Biochemist: This site on a Brevibacterium DUF192 domain-containing protein mixes greasy side chains with arginines and loop backbone. How does an 80-residue minibinder cover the hydrophobic parts while satisfying the polar ones?

The target: MKNLNKKAREVCLTTPHGTDFRVKLAGTALRRLRGLFFSDAPALMIVPCSSVHSIGFNRPLEVAYIDKDGQVLTVKDLKPWNMHMPVRNAHAVLEANPGLLGQWGIDQGARIILAEET

The starting binder: MEEEERIEELKEEIEELLEKLRERSLPAYNYFLRQYRIVVEDEDEDKENFLRRIESSIRFVLENPEFYEKFESLNEYNFF

Predicted complex (target, then binder):
């Protein structure tokens, strides 16, 4: 996570299964504020972030809280029109449509790393 | 032209809602005030949509005070 370009609109990550996936990145103030609210995207990485809310949002999400080293600290469901309490040591959040984190093998204890490019 | 008038009306409405929120929950007020300032200072084409989201969110929180305790527990810099 140290080499993450917070100004990029997307980031490519490697799953615990060793496959790559690409997600939208909210590394700027406006993109973090936007979240998934105005988007059809299935997932979003938010950096820096230690808590999220779904106020104004009518569908549930699953949220992985990730430390600065890429370790998944916990995965929590986020009900519509609700808020999570802050997660200690979280540096980034990966929020996704239900079921998608499971497809990527992302659960507590998993490690997510930036995919190699160039 | 019409968009600029809608934006100014939204700003006025949000500022009134923020004043009401300050009387009820300082942590929630500080959160939405910070978000409001970010949107106002940015020249993004989505400005109107962001302001409408802020307005709707403040109205929801004012109507649902059970969320005030949750805002007290937040790290205001990393909550989204």

Structural biologist: We can compare edits to the binder against the incumbent, the best design so far. Every structure and outcome here is a computed view of the interface, not a laboratory measurement.

Biochemist: If the binder carries Q35K/F50E/F60L/F71H, does binding strengthen?

Structural biologist: No, it is predicted to weaken, with no reliable placement on the target. The three phenylalanines cover target residues including Leu30, Phe38, Trp81 and Met83, so lost hydrophobic cover is a plausible cause.

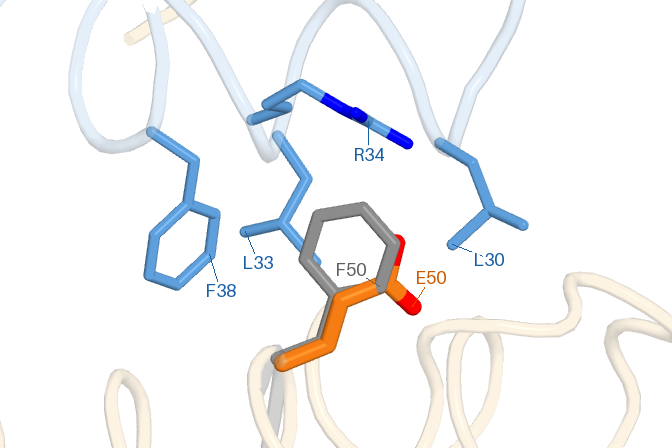
F50E overlaid on the earlier pose near target Leu30, Arg34 and Phe38, with the old side chain gray, the new orange and the target blue. In every panel, a dashed line is a polar contact in that particular model; a bond that most other predictions lack is treated as absent in the text.

Biochemist: Does N49E/F50A/K70M/F80Y make it a weaker binder?

Structural biologist: No, a stronger one in the prediction, and it becomes the incumbent. Tyr80 adds a hydrogen bond to target Arg32 and contact with Leu33, though a backbone bond to His53 goes. Met70 trades a hydrogen bond to target Asn82 for contact with Met85, keeping Met83. Ala50 retains only target Phe38, which Glu49 leaves. No single edit can take credit yet.

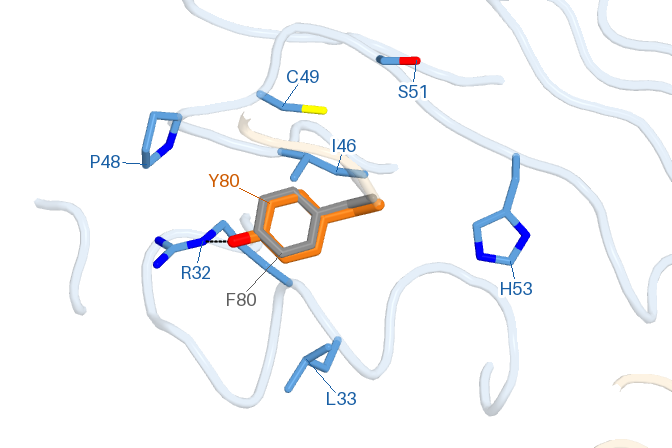
F80Y beside target Arg32, Leu33 and Cys49.

Biochemist: How does Q35V/F67M/M70F/Y80D affect recognition?

Structural biologist: Predicted recognition suffers badly, and no convincing complex forms. Aspartate probably cannot replace the Tyr80 ring against target Arg32, Leu33 and Cys49, but the other edits may matter too.

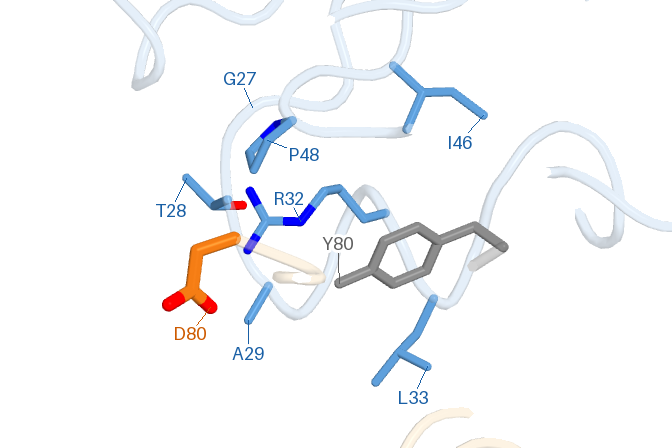
Y80D overlaid on the earlier pose, near target Arg32 and Leu33.

Biochemist: What is the consequence of Y80F alone?

Structural biologist: Reduced binding, as modelled. The ring still packs but loses its hydrogen bond to target Arg32; elsewhere, binder Tyr31 loses its bond to target His53. This suggests the hydroxyl contributes to the earlier gain.

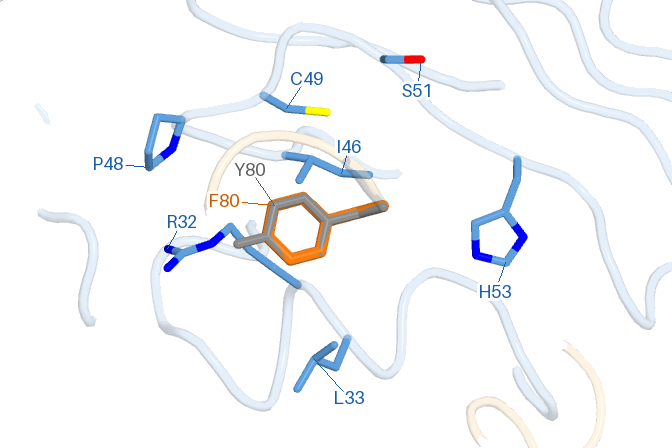
Y80F among target Arg32, Leu33, Ile46 and Cys49.

Biochemist: Is N78P worth pursuing?

Structural biologist: Not for binding, which is predicted to stay about the same, so Asn78 remains. Proline still rests against target Pro48 and Cys49 and bonds to the Ser50 backbone. Losing the backbone bond to target Ser51 apparently costs little.

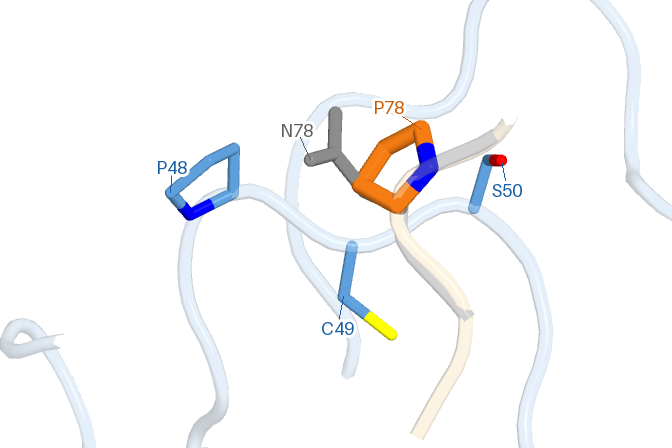
N78P beside target Pro48, Cys49 and Ser50.

Biochemist: How would you characterise D42A?

Structural biologist: Unfavourable: computed binding suffers. Asp42, in a binder loop, forms a salt bridge with target Arg34. Alanine makes no lasting contact, so the lost charge pair is the likely cost.

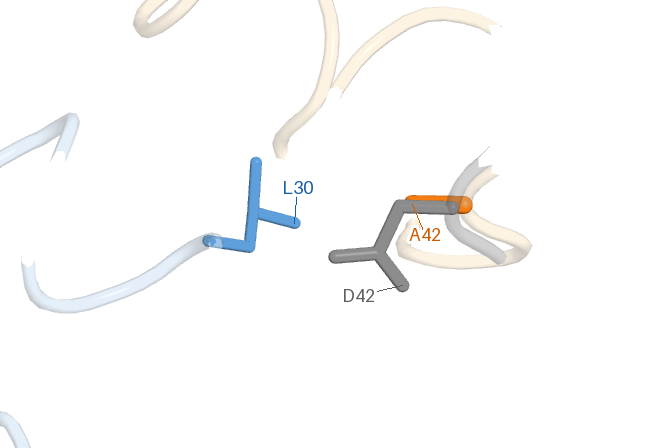
D42A near target Leu30, with the old binder overlaid on the new pose.

Biochemist: Would S57A strengthen binding?

Structural biologist: No, it is expected to weaken. Either side chain, on the third helix, only grazes target Ile55, Gly56 and Trp81. Binder Ile38 slips off target Leu30, but the local contacts do not explain the result.

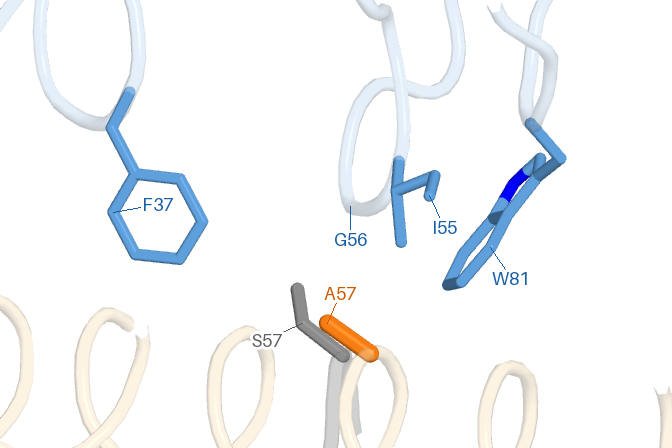
S57A near target Ile55, Gly56 and Trp81.

Biochemist: Does D42A/R53E/M70E/F71Y weaken the binder?

Structural biologist: Yes, greatly, in a prediction that yields no trustworthy arrangement. The salt bridge to target Arg34 is removed, and acids replace residues lying against target Phe37, Met83 and Met85. Those surfaces probably offer a carboxylate little compensation for shedding water.

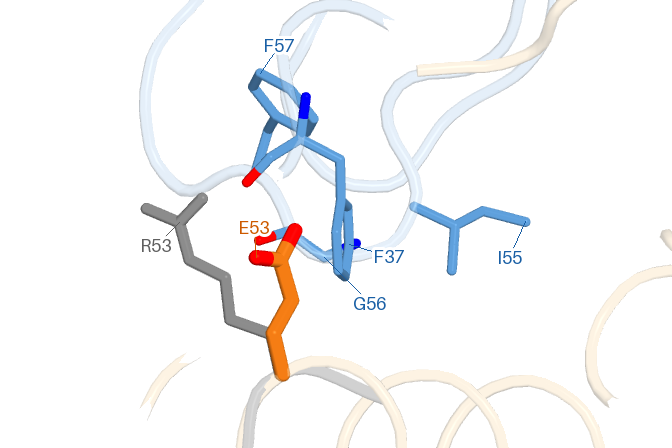
R53E overlaid on the earlier pose, near target Phe37 and Gly56.

Biochemist: Help me understand what A50Y does to recognition.

Structural biologist: Modelled recognition suffers. Ala50, on the third helix, meets target Phe38, whereas the tyrosine variant cannot be placed reliably. Crowding or an awkward hydroxyl may be responsible; the starting design accommodates phenylalanine here, so a ring is not simply excluded.

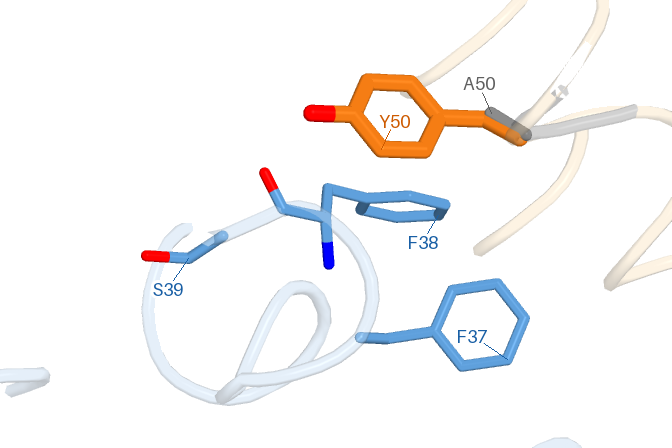
A50Y overlaid on the earlier pose, near target Phe37 and Phe38.

Biochemist: Sum up Q35L for me.

Structural biologist: Greatly enhanced predicted binding, and a new incumbent. Gln35, on the second helix, only brushes target Leu33, while leucine nestles against Leu33, Phe37 and Phe38. A nonpolar side chain presumably suits that patch better than an amide. Binder Tyr31 also gains a hydrogen bond to the target's Leu33 backbone, and binder Ile38 reaches target Phe38.

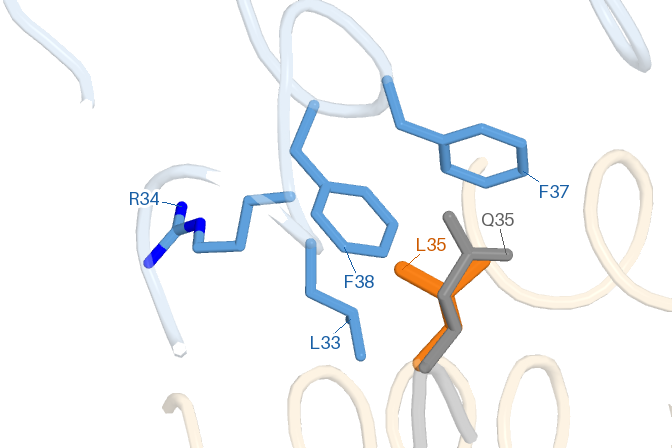
Q35L beside target Leu33, Phe37 and Phe38.

Biochemist: Is E45A/F67Q/M70A/Y77K worth taking further?

Structural biologist: No, it is predicted to bind far worse. On the fourth helix, Gln67 only skims target Ile55 and Met83, where phenylalanine packs, and Ala70 loses target Met85 and Pro86. Binder positions 45 and 77 make little or no contact either way, so thinner packing is the likelier cause.

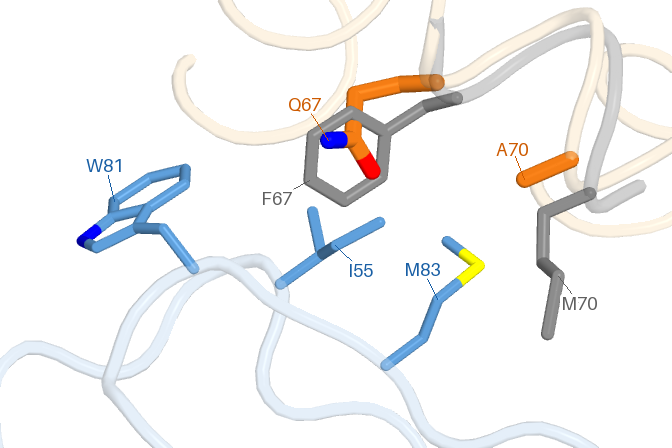
M70A/F67Q near target Ile55, Trp81 and Met83, with the old binder overlaid on the new pose.

Biochemist: What is the effect of D42A/L74A?

Structural biologist: Favourable: computed binding improves, and both edits are carried forward. Neither position holds a steady target contact before or after, so contacts leave the gain unexplained. Asp42 no longer pairs with target Arg34 going into this round, which may be why it can now be spared.

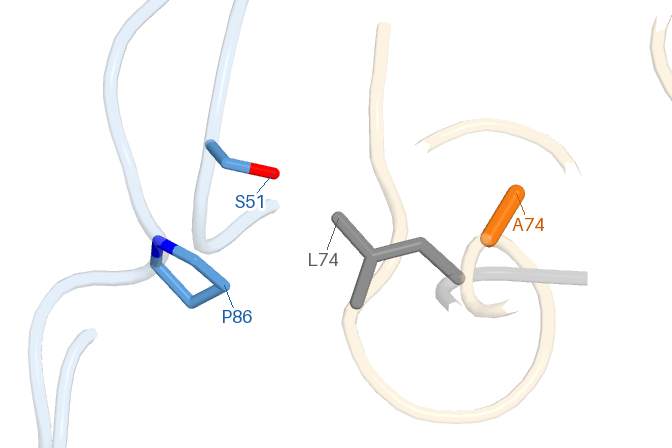
L74A near target Ser51 and Pro86.

Biochemist: With R34N/I38R/F60Q/Y77F, would binding get stronger?

Structural biologist: No, predicted binding falls sharply, leaving the binder's position uncertain. Binder Ile38 lies against target Leu30, Arg34 and Phe38, and binder Phe60 against target Ile55 and Trp81. Polar replacements probably suit neither patch, and the new arginine may repel target Arg34.

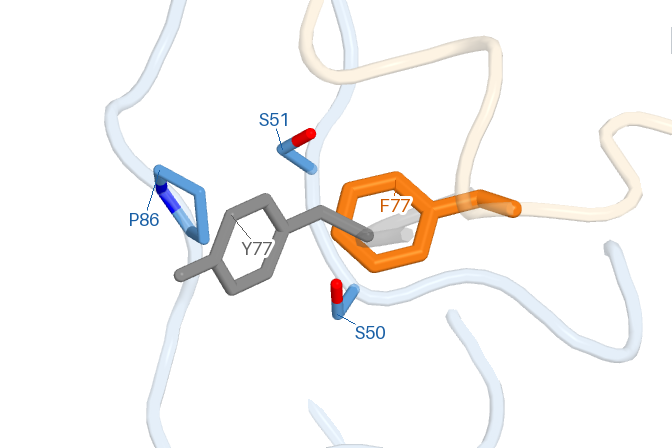
Y77F overlaid on the earlier pose, near target Ser50 and Pro86.

Biochemist: Does I38E make a weaker binder?

Structural biologist: Yes, weaker as modelled. Glutamate keeps target Leu30 and gains a salt bridge with Arg34, but gives up Phe38; binder Tyr80 also loses target Leu33. The charge pair apparently does not repay the lost packing.

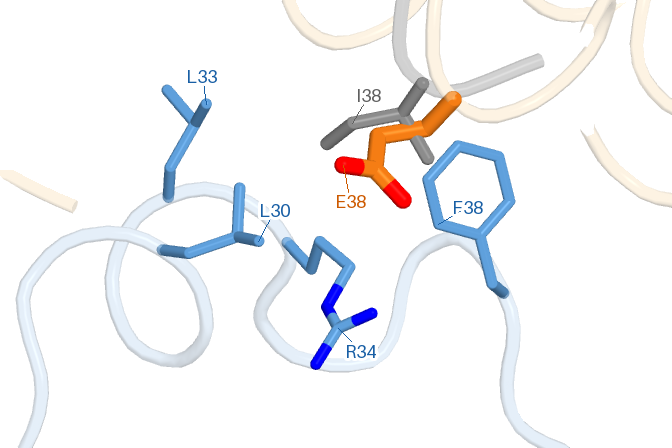
I38E beside target Leu30, Arg34 and Phe38.

Biochemist: What happens to recognition with R53H/F60L/Y77Q/F79H?

Structural biologist: It is predicted to suffer severely, with no dependable docking. In the incumbent, Arg53 bonds to the target backbone at Phe37 and Gly56, and Phe79 sits against target Ser51, Val52, His53 and Met83. Histidine may be too short for the first job and too polar for the second, though neither edit is isolated.

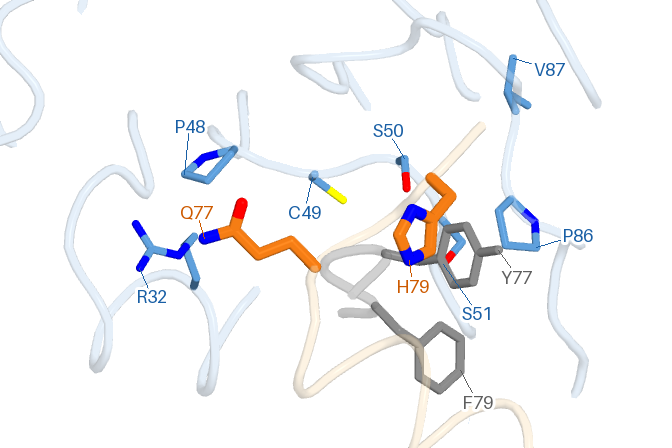
Y77Q/F79H overlaid on the earlier pose, near target Ser50, Ser51 and Pro86.

Biochemist: And the consequence of R34L/F60I/F67L/Y80I?

Structural biologist: Much reduced binding in the prediction, without a settled complex. The replacements are all hydrophobic, but they remove the rings against target Ile55 and the hydroxyl available to target Arg32. Greasiness alone seems insufficient.

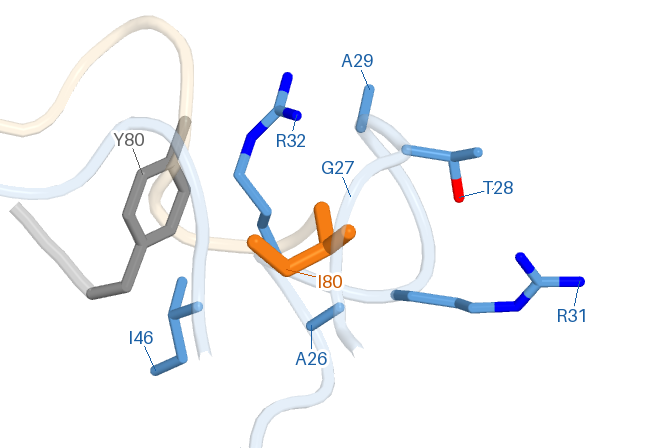
Y80I overlaid on the earlier pose, near target Arg32 and Ile46.

Biochemist: Does Y31Q/F71Y/F79V/Y80K merit pursuing?

Structural biologist: No, it is expected to bind far worse, and its placement is unresolved. Binder Tyr31 hydrogen-bonds to target Leu33 and His53, and this variant removes it along with both terminal rings. Lysine near target Arg32 may add repulsion.

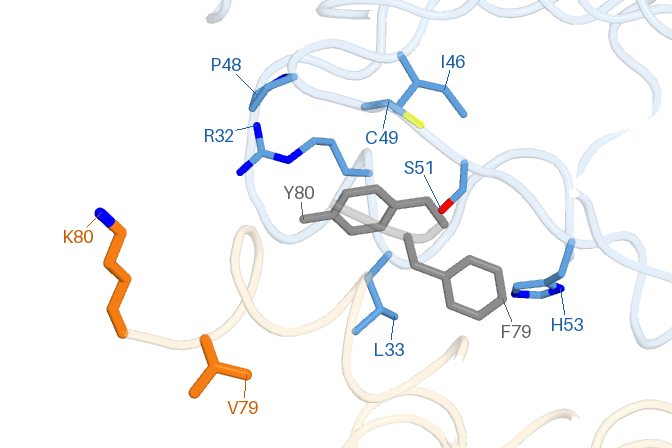
Y80K/F79V overlaid on the earlier pose, near target Arg32, Cys49 and His53.

Biochemist: Characterise A50V/R53A/F67I/F79I.

Structural biologist: Strongly unfavourable for modelled binding, with no credible bound arrangement. Alanine cannot reproduce the hydrogen bonds of binder Arg53's side chain, and isoleucines may cover target Met83 less well than rings. Their shares of the loss cannot be separated.

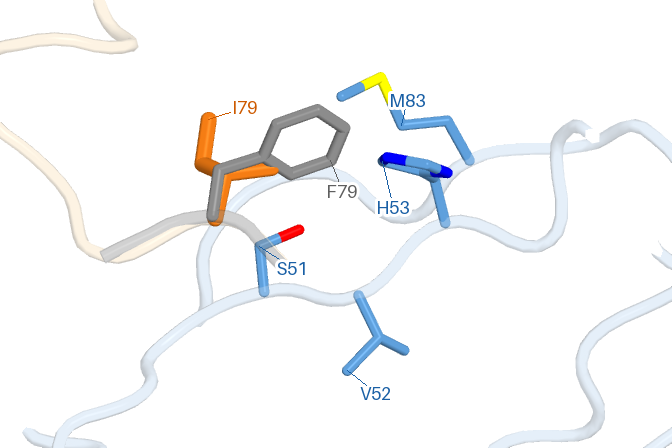
F79I beside target Ser51, Val52, His53 and Met83.

Biochemist: Would R34K/R53I/Y77G/N78P bind more strongly?

Structural biologist: No, far more weakly by prediction, with no clear binding mode. N78P is about neutral in an earlier incumbent, so suspicion falls on the others. Binder Arg34 touches target Leu33, binder Arg53 bonds to target backbone, and binder Tyr77 now engages target Ser50 and Pro86. Glycine may also loosen the fourth helix.

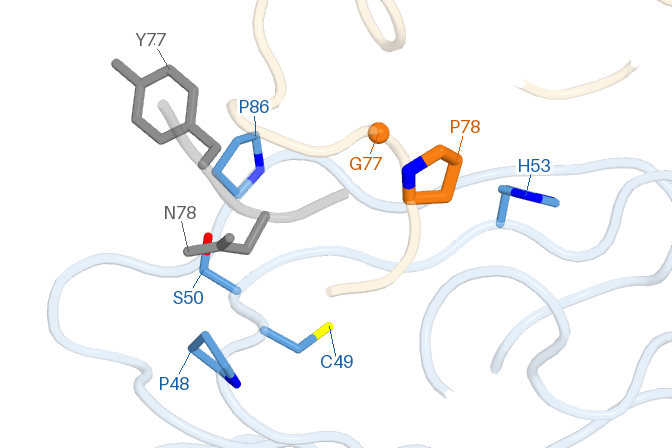
N78P/Y77G overlaid on the earlier pose, near target Pro48, Ser50 and Pro86.

Biochemist: Which design comes out best overall?

Structural biologist: The one carrying Q35L/D42A/N49E/F50A/K70M/L74A/F80Y. It is predicted to bind far better than the start, with a confidently modelled interface.

Its sequence: MEEEERIEELKEEIEELLEKLRERSLPAYNYFLRLYRIVVEAEDEDKEEALRRIESSIRFVLENPEFYEMFESANEYNFY

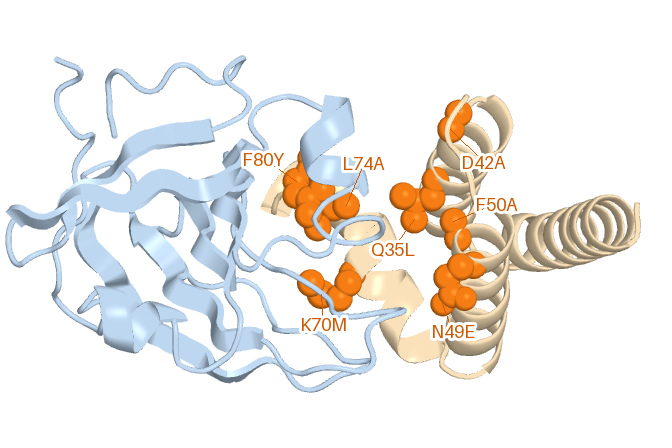
The final complex, with the target pale blue, the binder pale orange and side chains that differ from the start as orange spheres.

Biochemist: So what does this target want from a binder?

Structural biologist: Among single edits, the predictions favour aliphatic Leu35 and Ile38 against the target patch of Leu30, Leu33, Phe37 and Phe38, and Tyr80 for both packing and a hydrogen bond to target Arg32. They also prefer alanine to tyrosine at binder position 50, and serine to alanine at 57.

Less certainly, because the evidence comes from combined edits, they favour binder rings at 60, 67 and 79 over target Ile55, Trp81 and Met83, and Met70 beside the target's methionines. Binder Tyr31, Arg53 and the backbone of the final residues supply hydrogen bonds to target backbone.

They disfavour putting charges on the hydrophobic patches, even to gain a salt bridge, and swapping several rings for smaller side chains. A contact like binder Asp42's salt bridge appears worth keeping only while the current design actually forms it.